Side-chain requirements of a minibinder for a dioxygenase ferredoxin

The starting design was a 94-residue minibinder that set two helices and an N-terminal loop against the ferredoxin subunit of the toluene 1,2-dioxygenase system from Granulosicoccus. All structures and binding outcomes described here came from computation, and none was measured.

Target sequence: MTTTINDINQAGNHRLVALDELKPGVPYRVLHEGTGILLCLVEGTVHAVHDTCTHEDISLSLGVLCEHRLRCPLHGSQFDIRTGKVLDEPAEADLPVFDVSIVDGWVCI

Starting binder sequence: QHFVNQDLHEVVKKPAEKVRKENGLSEKDVHSLRKQGFKKLEEVNRQDLINSPLIVPATVTTKSGKTFEFEFVFYGEEIKPGVYVIKVRLRRIN

This is the structural model for those sequences.
Amino acid sequence: MTTTINDINQAGNHRLVALDELKPGVPYRVLHEGTGILLCLVEGTVHAVHDTCTHEDISLSLGVLCEHRLRCPLHGSQFDIRTGKVLDEPAEADLPVFDVSIVDGWVCI
Amino acid sequence: QHFVNQDLHEVVKKPAEKVRKENGLSEKDVHSLRKQGFKKLEEVNRQDLINSPLIVPATVTTKSGKTFEFEFVFYGEEIKPGVYVIKVRLRRIN
Repeated sequence: MTTTINDINQAGNHRLVALDELKPGVPYRVLHEGTGILLCLVEGTVHAVHDTCTHEDISLSLGVLCEHRLRCPLHGSQFDIRTGKVLDEPAEADLPVFDVSIVDGWVCI
Repeated sequence: QHFVNQDLHEVVKKPAEKVRKENGLSEKDVHSLRKQGFKKLEEVNRQDLINSPLIVPATVTTKSGKTFEFEFVFYGEEIKPGVYVIKVRLRRIN
């Protein structure tokens, strides 16, 4: 009696968006399983962080991205999108980060 | 057809400061006002702003109980062929 591998393998890559939908330096919000994920293409790498500012319930998709620094539109708190690390107040908590990959021209999680 | 990478915090700052001063609002009141505008703006596809402004009513009730009603108008403005910015107007409507 064996558990099927399909159940385990279904936690594999899910397509979030076609890579060519991303513009360098422009945050792109997607929804995945009820969670907002912000995709940021910088220097050829796609970074993925939680879309919601940790200070207030506001989308970071309205934020400005300067290199790897993402600024919340409401209070101006900044985050390093590579690590999620909060860089200044009023936010005090890091953004959750997500691992994504590029498969057949798609950003996958 | 695209929107530039804009610091919307800065775009709203001057209009928000103007209404703060004109109406004697606290920084907390202005924060609430900004949040109401951004909560609606985050719900729209920016490309829709090229053809239709987004009109957002917003209400602020001060600590003293006085109610102010405001209106945001977010719209796309073409600054050169195919290149757009988001602009905002903010005014009291009561």

The binder's first helix placed Leu8 against target Leu62 and His9 against target Pro73, Leu74 and His75. From the second helix, Phe38 lay across target Ile58, Leu62, Pro73 and Leu74. Salt bridges surrounded this largely nonpolar patch, joining binder Asp7 and Glu10 to target Arg71, binder Lys35 to target Glu56, and binder Lys39 to target Asp57. Each variant mutated, and was compared with, the best design up to that point, termed the template.

The first variant changed aspartate 7 to asparagine, leucine 8 to asparagine and lysine 39 to arginine, and predicted binding was weaker. Lacking a charge, Asn7 lost the salt bridge to target Arg71, while Asn8 exchanged packing on target Leu62 for a hydrogen bond to its backbone. Arg39 kept the bridge to target Asp57 but left Ile58. Any of these losses could have contributed.

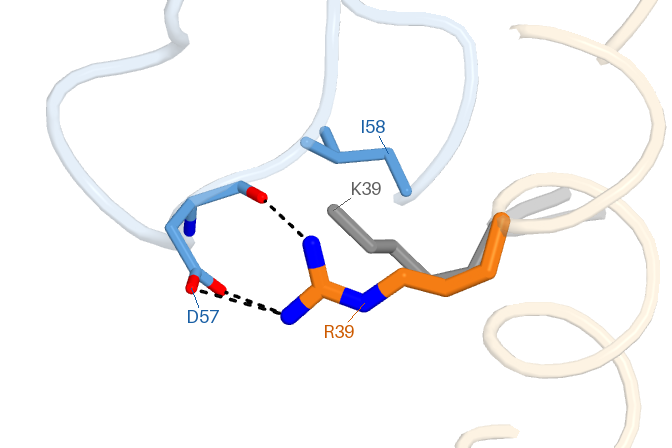
Lysine 39 to arginine beside target Asp57 and Ile58, with the old side chain in gray, the new one in orange and target residues in blue. These views use one predicted model apiece and draw its polar contacts as dashes; the text follows the consensus of the predictions, so the two can differ.

Mutating leucine 8 to glutamate alone made the binder far less likely to bind, by the model. Leucine had rested on target Leu62, and without it no reliable bound arrangement emerged. A carboxylate is costly to shield from water and was presumably a poor partner for this nonpolar surface.

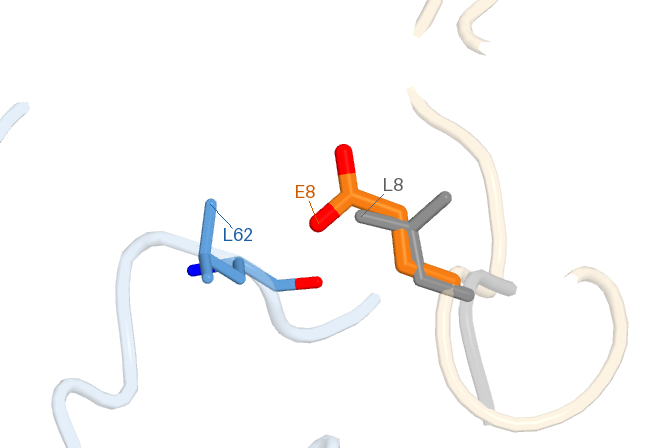
Leucine 8 to glutamate, shown with target Leu62.

With histidine 9 to phenylalanine, lysine 21 to arginine and phenylalanine 38 to leucine, predicted affinity was higher, and this variant became the template. Phe9 gave up the histidine's hydrogen bonds to the target backbone but spread along target Arg71, Pro73, Leu74, His75 and Gly76, suggesting that broad packing suited this loop. The smaller Leu38 retained target Leu62, Pro73 and Leu74 while releasing Ile58. Position 21 had no persistent contact before or after. The individual contributions could not be separated.

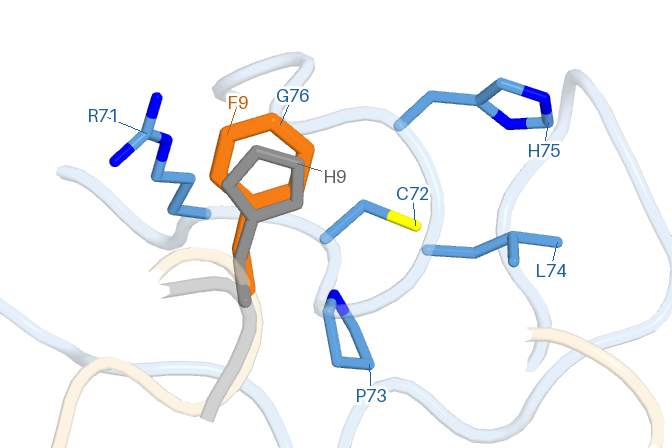
Histidine 9 to phenylalanine against the target segment from Arg71 to Gly76.

Glutamine 6 to lysine was computed to be unfavorable. Both residues only grazed the target near Leu62 and Val64, and binder Asn5 even gained packing on Val64, so the contacts offered no clear explanation.

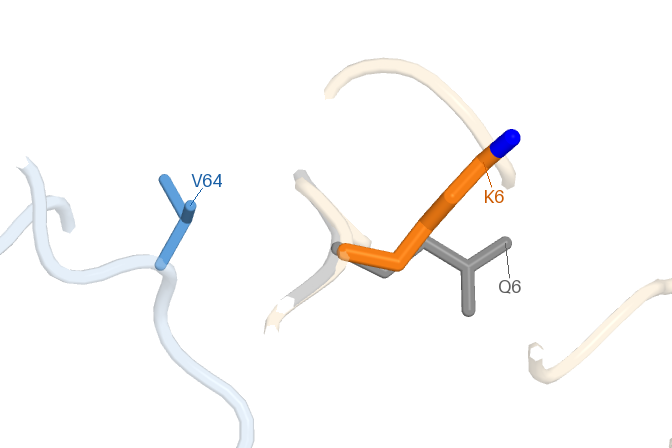
Glutamine 6 to lysine near target Val64.

Replacing glutamate 10 with tryptophan left predicted binding essentially unchanged, and the template was kept. The salt bridge to target Arg71 disappeared, and the indole found no lasting partner. This ion pair therefore seemed dispensable, perhaps because binder Asp7 also paired with that arginine.

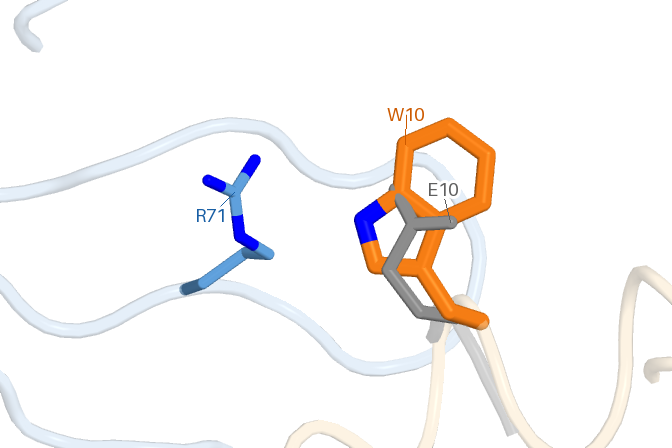
Glutamate 10 to tryptophan, shown with target Arg71.

When glutamine 6 to leucine, leucine 38 to valine and lysine 39 to tryptophan were combined, the modelled interface deteriorated severely. The binder could no longer be placed with confidence. Valine may have been too short to reach the target's Leu62, Pro73 and Leu74, and tryptophan could not replace the lysine's charge opposite target Asp57, although neither effect was isolated.

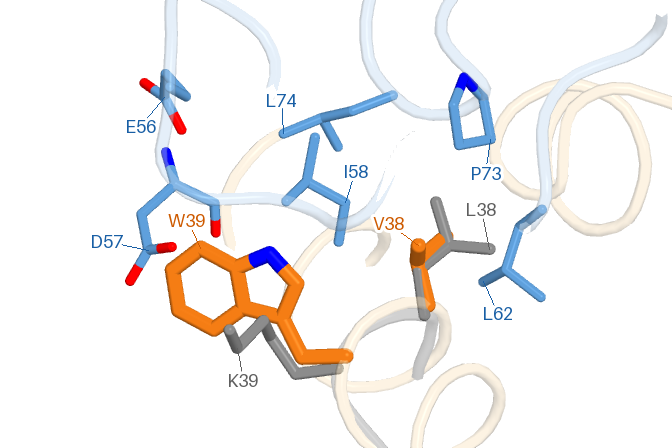
Leucine 38 to valine and lysine 39 to tryptophan, overlaid on the template's pose with target Glu56, Asp57, Ile58, Leu62, Pro73 and Leu74.

The single mutation of phenylalanine 9 to asparagine gave much lower predicted affinity. Where the ring had covered the target loop from Arg71 to Gly76, the small amide reached only Pro73. Binder Leu38 also lost target Pro73 and Leu74, and binder Glu10 lost its salt bridge. The ring thus appeared to seat neighboring residues as well as supplying its own contacts.

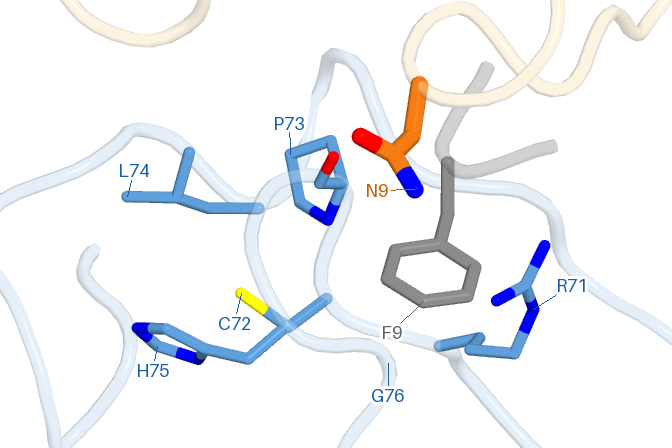
Phenylalanine 9 to asparagine beside target residues Arg71 to Gly76.

Asparagine 5 to glutamine together with valine 12 to leucine strengthened predicted binding, and both were carried into a new template. Asn5 had hydrogen-bonded to the backbone of target Gly25 and Leu65, whereas the longer Gln5 packed on target Val26. Position 12 remained out of steady contact. Elsewhere, binder Leu38 gained target Ile58 and binder Arg46 lost a hydrogen bond to target Ser61. Added packing may have outweighed the lost hydrogen bonds, but neither mutation was tested alone.

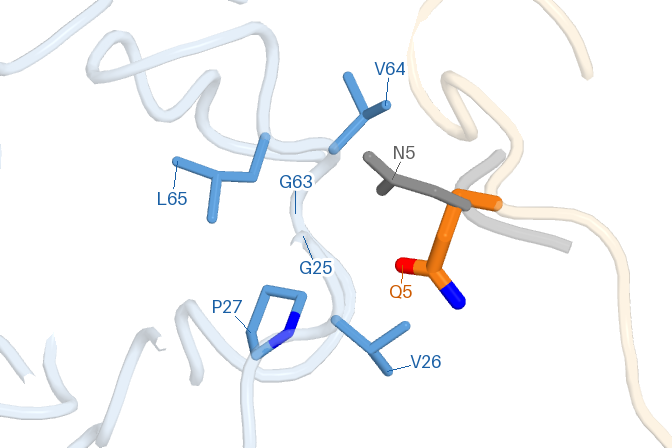
Asparagine 5 to glutamine among target Gly25, Val26, Pro27, Gly63, Val64 and Leu65.

A variant carrying leucine 8 to isoleucine and phenylalanine 9 to leucine was less likely to bind, by the model. Ile8 merely brushed target Leu62, Leu9 only skimmed the target loop from Pro73 to Gly76, and the salt bridge from binder Glu10 was lost. Both replacements were hydrophobic, which suggested that shape and reach also mattered.

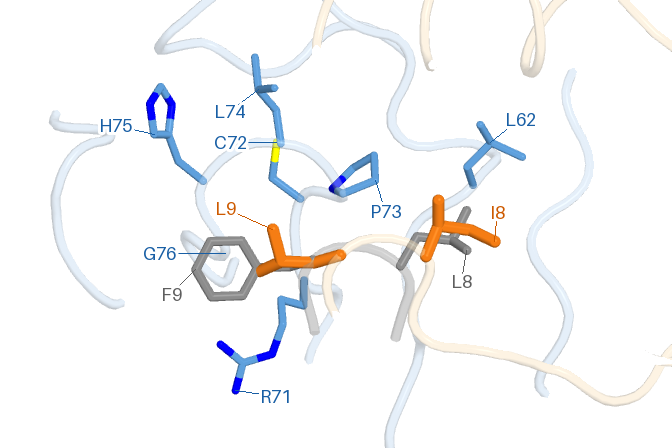
Phenylalanine 9 to leucine and leucine 8 to isoleucine, with target Leu62 and Arg71 to Gly76.

Phenylalanine 9 to methionine, paired with glutamate 42 to histidine, was computed to be strongly unfavorable. Met9 held target Pro73, Leu74 and His75 but missed Arg71 and Gly76. His42 still engaged target Ser59 and Leu62 and added packing on Arg29. However, binder Gln5, Glu10 and Leu38 lost target Val26, Arg71 and Ile58, respectively. A flexible chain may have seated the helix less well than a flat ring, though the histidine could share responsibility.

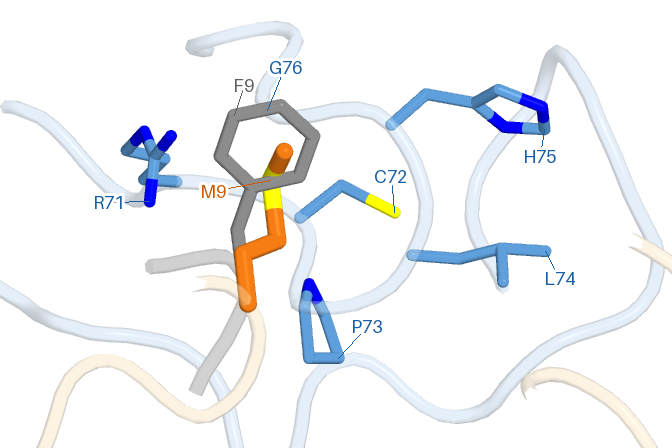
Phenylalanine 9 to methionine along the target segment from Arg71 to Gly76.

Phenylalanine 9 to leucine was next combined with histidine 31 to arginine, and predicted binding was much weaker. Leu9 again made only glancing contact with the target loop. Arg31 replaced a hydrogen bond to target Glu56 with a salt bridge and packed on target His75, but no longer on Leu74. The new ion pair evidently did not compensate for the combined losses.

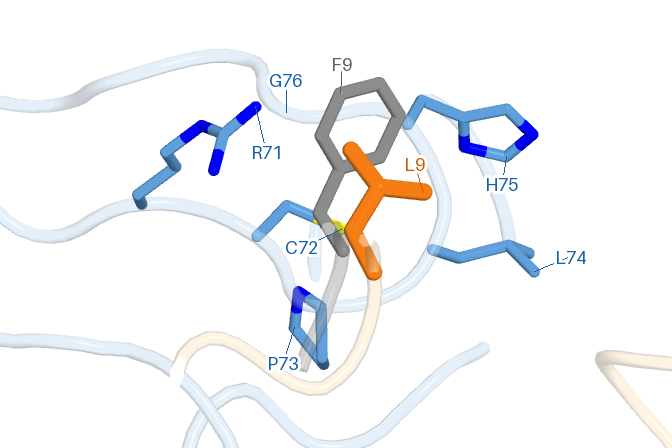
Phenylalanine 9 to leucine, shown with target residues Arg71 to Gly76.

On changing the binder's phenylalanine 72 to tryptophan, predicted affinity rose, and the variant was adopted as the template. This position lay in the binder's second strand, where neither ring made steady contact with the target. The contacts did not account for the gain, although an effect on the binder's own fold was conceivable.

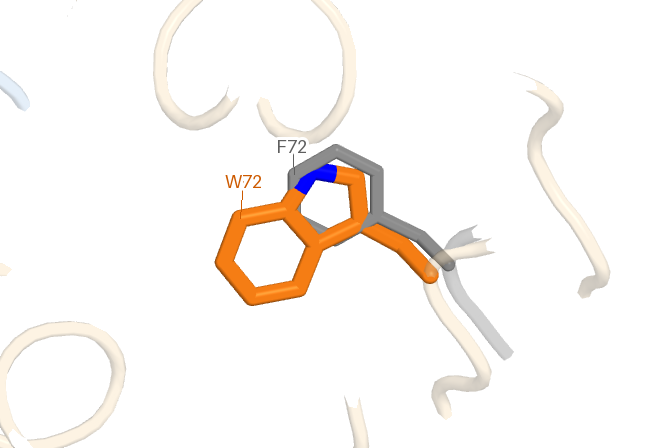
Phenylalanine 72 to tryptophan in the binder, with no target residue near enough to be drawn.

Leucine 8 to tyrosine, arginine 34 to proline and leucine 38 to methionine together lowered predicted affinity. Tyr8 extended from target Leu62 to Pro73, and Met38 exchanged target Leu74 for Leu62. Meanwhile, binder Phe9 traded its packing on Pro73 for a backbone hydrogen bond, and binder His31 lost its hydrogen bond to target Glu56. Tyrosine may have crowded Phe9, and Pro34, itself scarcely in contact, may have distorted the second helix.

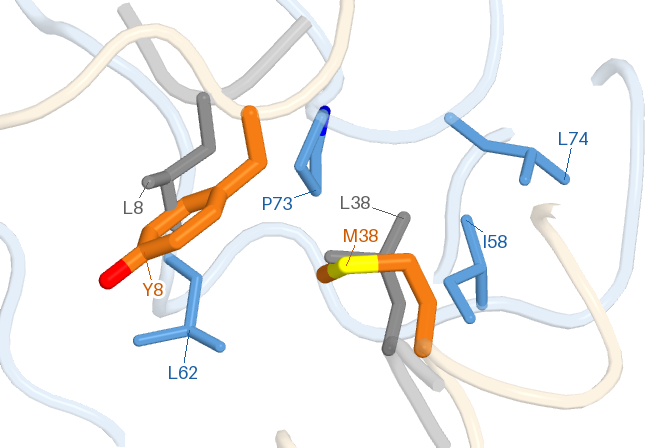
Leucine 38 to methionine and leucine 8 to tyrosine, with target Ile58, Leu62, Pro73 and Leu74.

With leucine 38 to phenylalanine, glutamine 47 to glycine and phenylalanine 68 to tryptophan, the binder was much less likely to bind, by the model. The contacts did not explain this: Phe38 retained the leucine's partners and added target Leu62, while positions 47 and 68 stayed clear of the target. Glycine in the third helix or a bulkier ring in the second strand might have disturbed the binder itself.

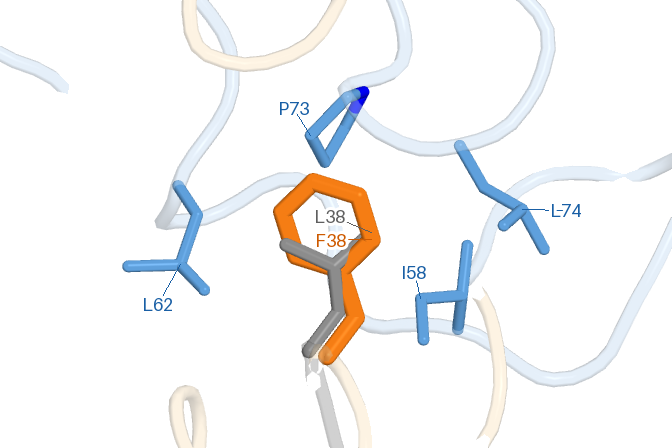
Leucine 38 to phenylalanine against target Ile58, Leu62, Pro73 and Leu74.

The combination of phenylalanine 9 to threonine, arginine 34 to phenylalanine and arginine 46 to aspartate greatly weakened predicted binding. Thr9 offered a hydrogen bond to the backbone of target Pro73 in place of the ring's broad packing. Phe34 hardly reached target Leu74, and Asp46 lost the arginine's faint contact with target Ser61 and Leu62. Binder Asp7 also left target Val64. The result resembled that with asparagine at position 9, consistent with small polar residues fitting poorly there.

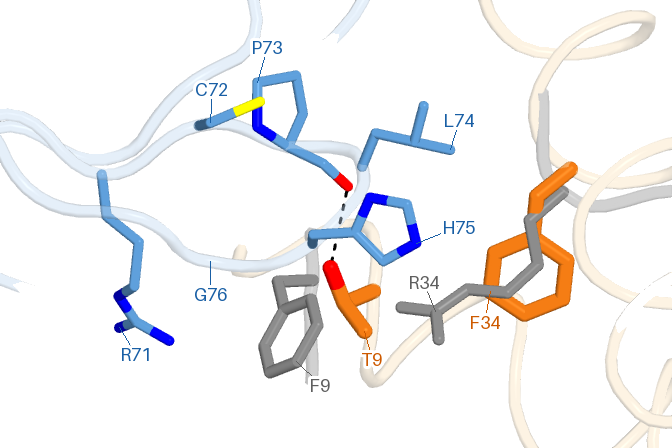
Phenylalanine 9 to threonine and arginine 34 to phenylalanine, with target residues Arg71 to Gly76.

For aspartate 7 to alanine, leucine 38 to tryptophan and lysine 39 to aspartate, predicted affinity was far lower. The model settled on no dependable complex. Alanine removed a partner for target Arg71, tryptophan was possibly too bulky between target Ile58 and Leu74, and Asp39 would have faced the like charge of target Asp57.

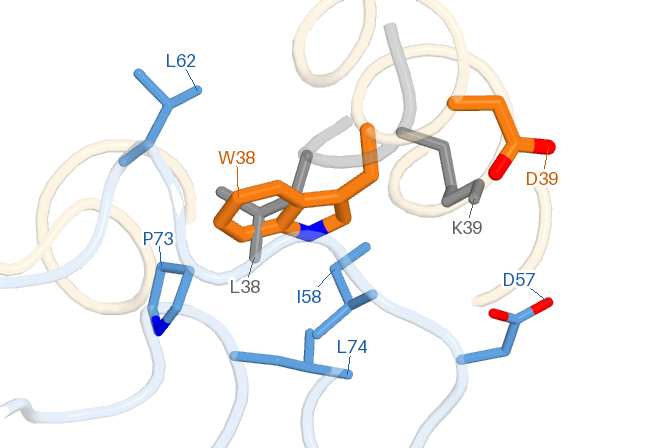
Leucine 38 to tryptophan and lysine 39 to aspartate, with target Asp57, Ile58, Leu62, Pro73 and Leu74.

The modelled interface deteriorated sharply with glutamate 10 to leucine, leucine 38 to phenylalanine and glutamate 42 to asparagine. Leu10 lost the bridge to target Arg71, a loss tolerated earlier, and Phe38 again added target Leu62. The shorter Asn42 kept Leu62 but no longer reached target Ser59. Binder Lys39 also lost its bridge to target Asp57, and binder Leu41 left Leu62, suggesting that the mutations at 38 and 42 had shifted the second helix.

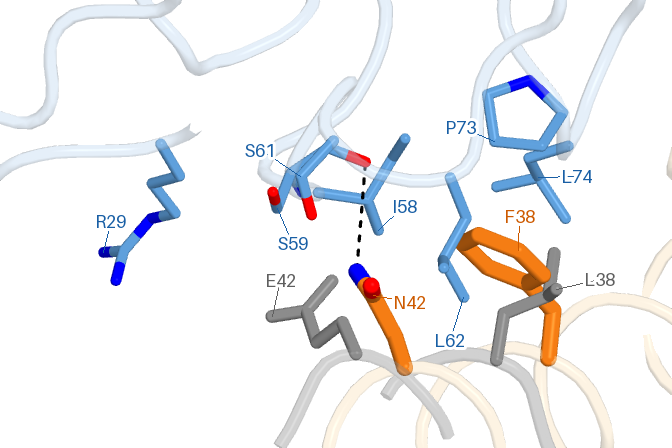
Leucine 38 to phenylalanine and glutamate 42 to asparagine, with target Arg29, Ile58, Ser59, Ser61, Leu62, Pro73 and Leu74.

The best design overall was the template completed by Trp72, which also carried Gln5, Phe9, Leu12, Arg21 and Leu38. Its interface was modelled with confidence, and its predicted binding was far stronger than that of the starting design.

Final binder sequence: QHFVQQDLFEVLKKPAEKVRRENGLSEKDVHSLRKQGLKKLEEVNRQDLINSPLIVPATVTTKSGKTFEFEWVFYGEEIKPGVYVIKVRLRRIN

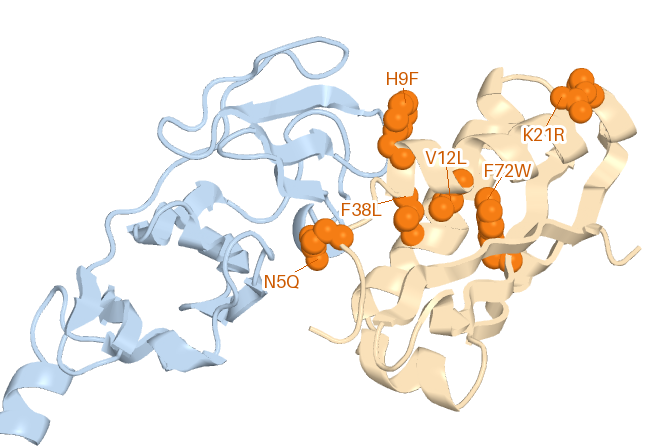
The final complex, with the target in pale blue, the binder in pale orange and side chains that differ from the start as orange spheres.

Overall, the predictions favored closely fitted nonpolar packing at the center of the site. Single mutations gave the firmest support to binder Phe9, a flat aromatic ring across the target loop from Arg71 to Gly76, and to Leu8 on target Leu62. Leucine was also favored at position 38, against target Ile58, Pro73 and Leu74, although its alternatives were always accompanied by other mutations. Binder Gln5 on target Val26 and Leu41 on target Leu62 extended this packing, and tryptophan was preferred at position 72, outside the interface.

Around that center, the favored design kept an acid at position 7 for target Arg71, His31 and Lys35 for target Glu56, a positive charge at 39 for target Asp57, and Glu42 reaching target Ser59, while Glu10 appeared optional. The predictions argued against an acid at position 8, lysine at 6 and small polar or aliphatic residues at 9. More tentatively, they disfavored a much smaller or larger side chain at 38 and the loss of positive charge at 39.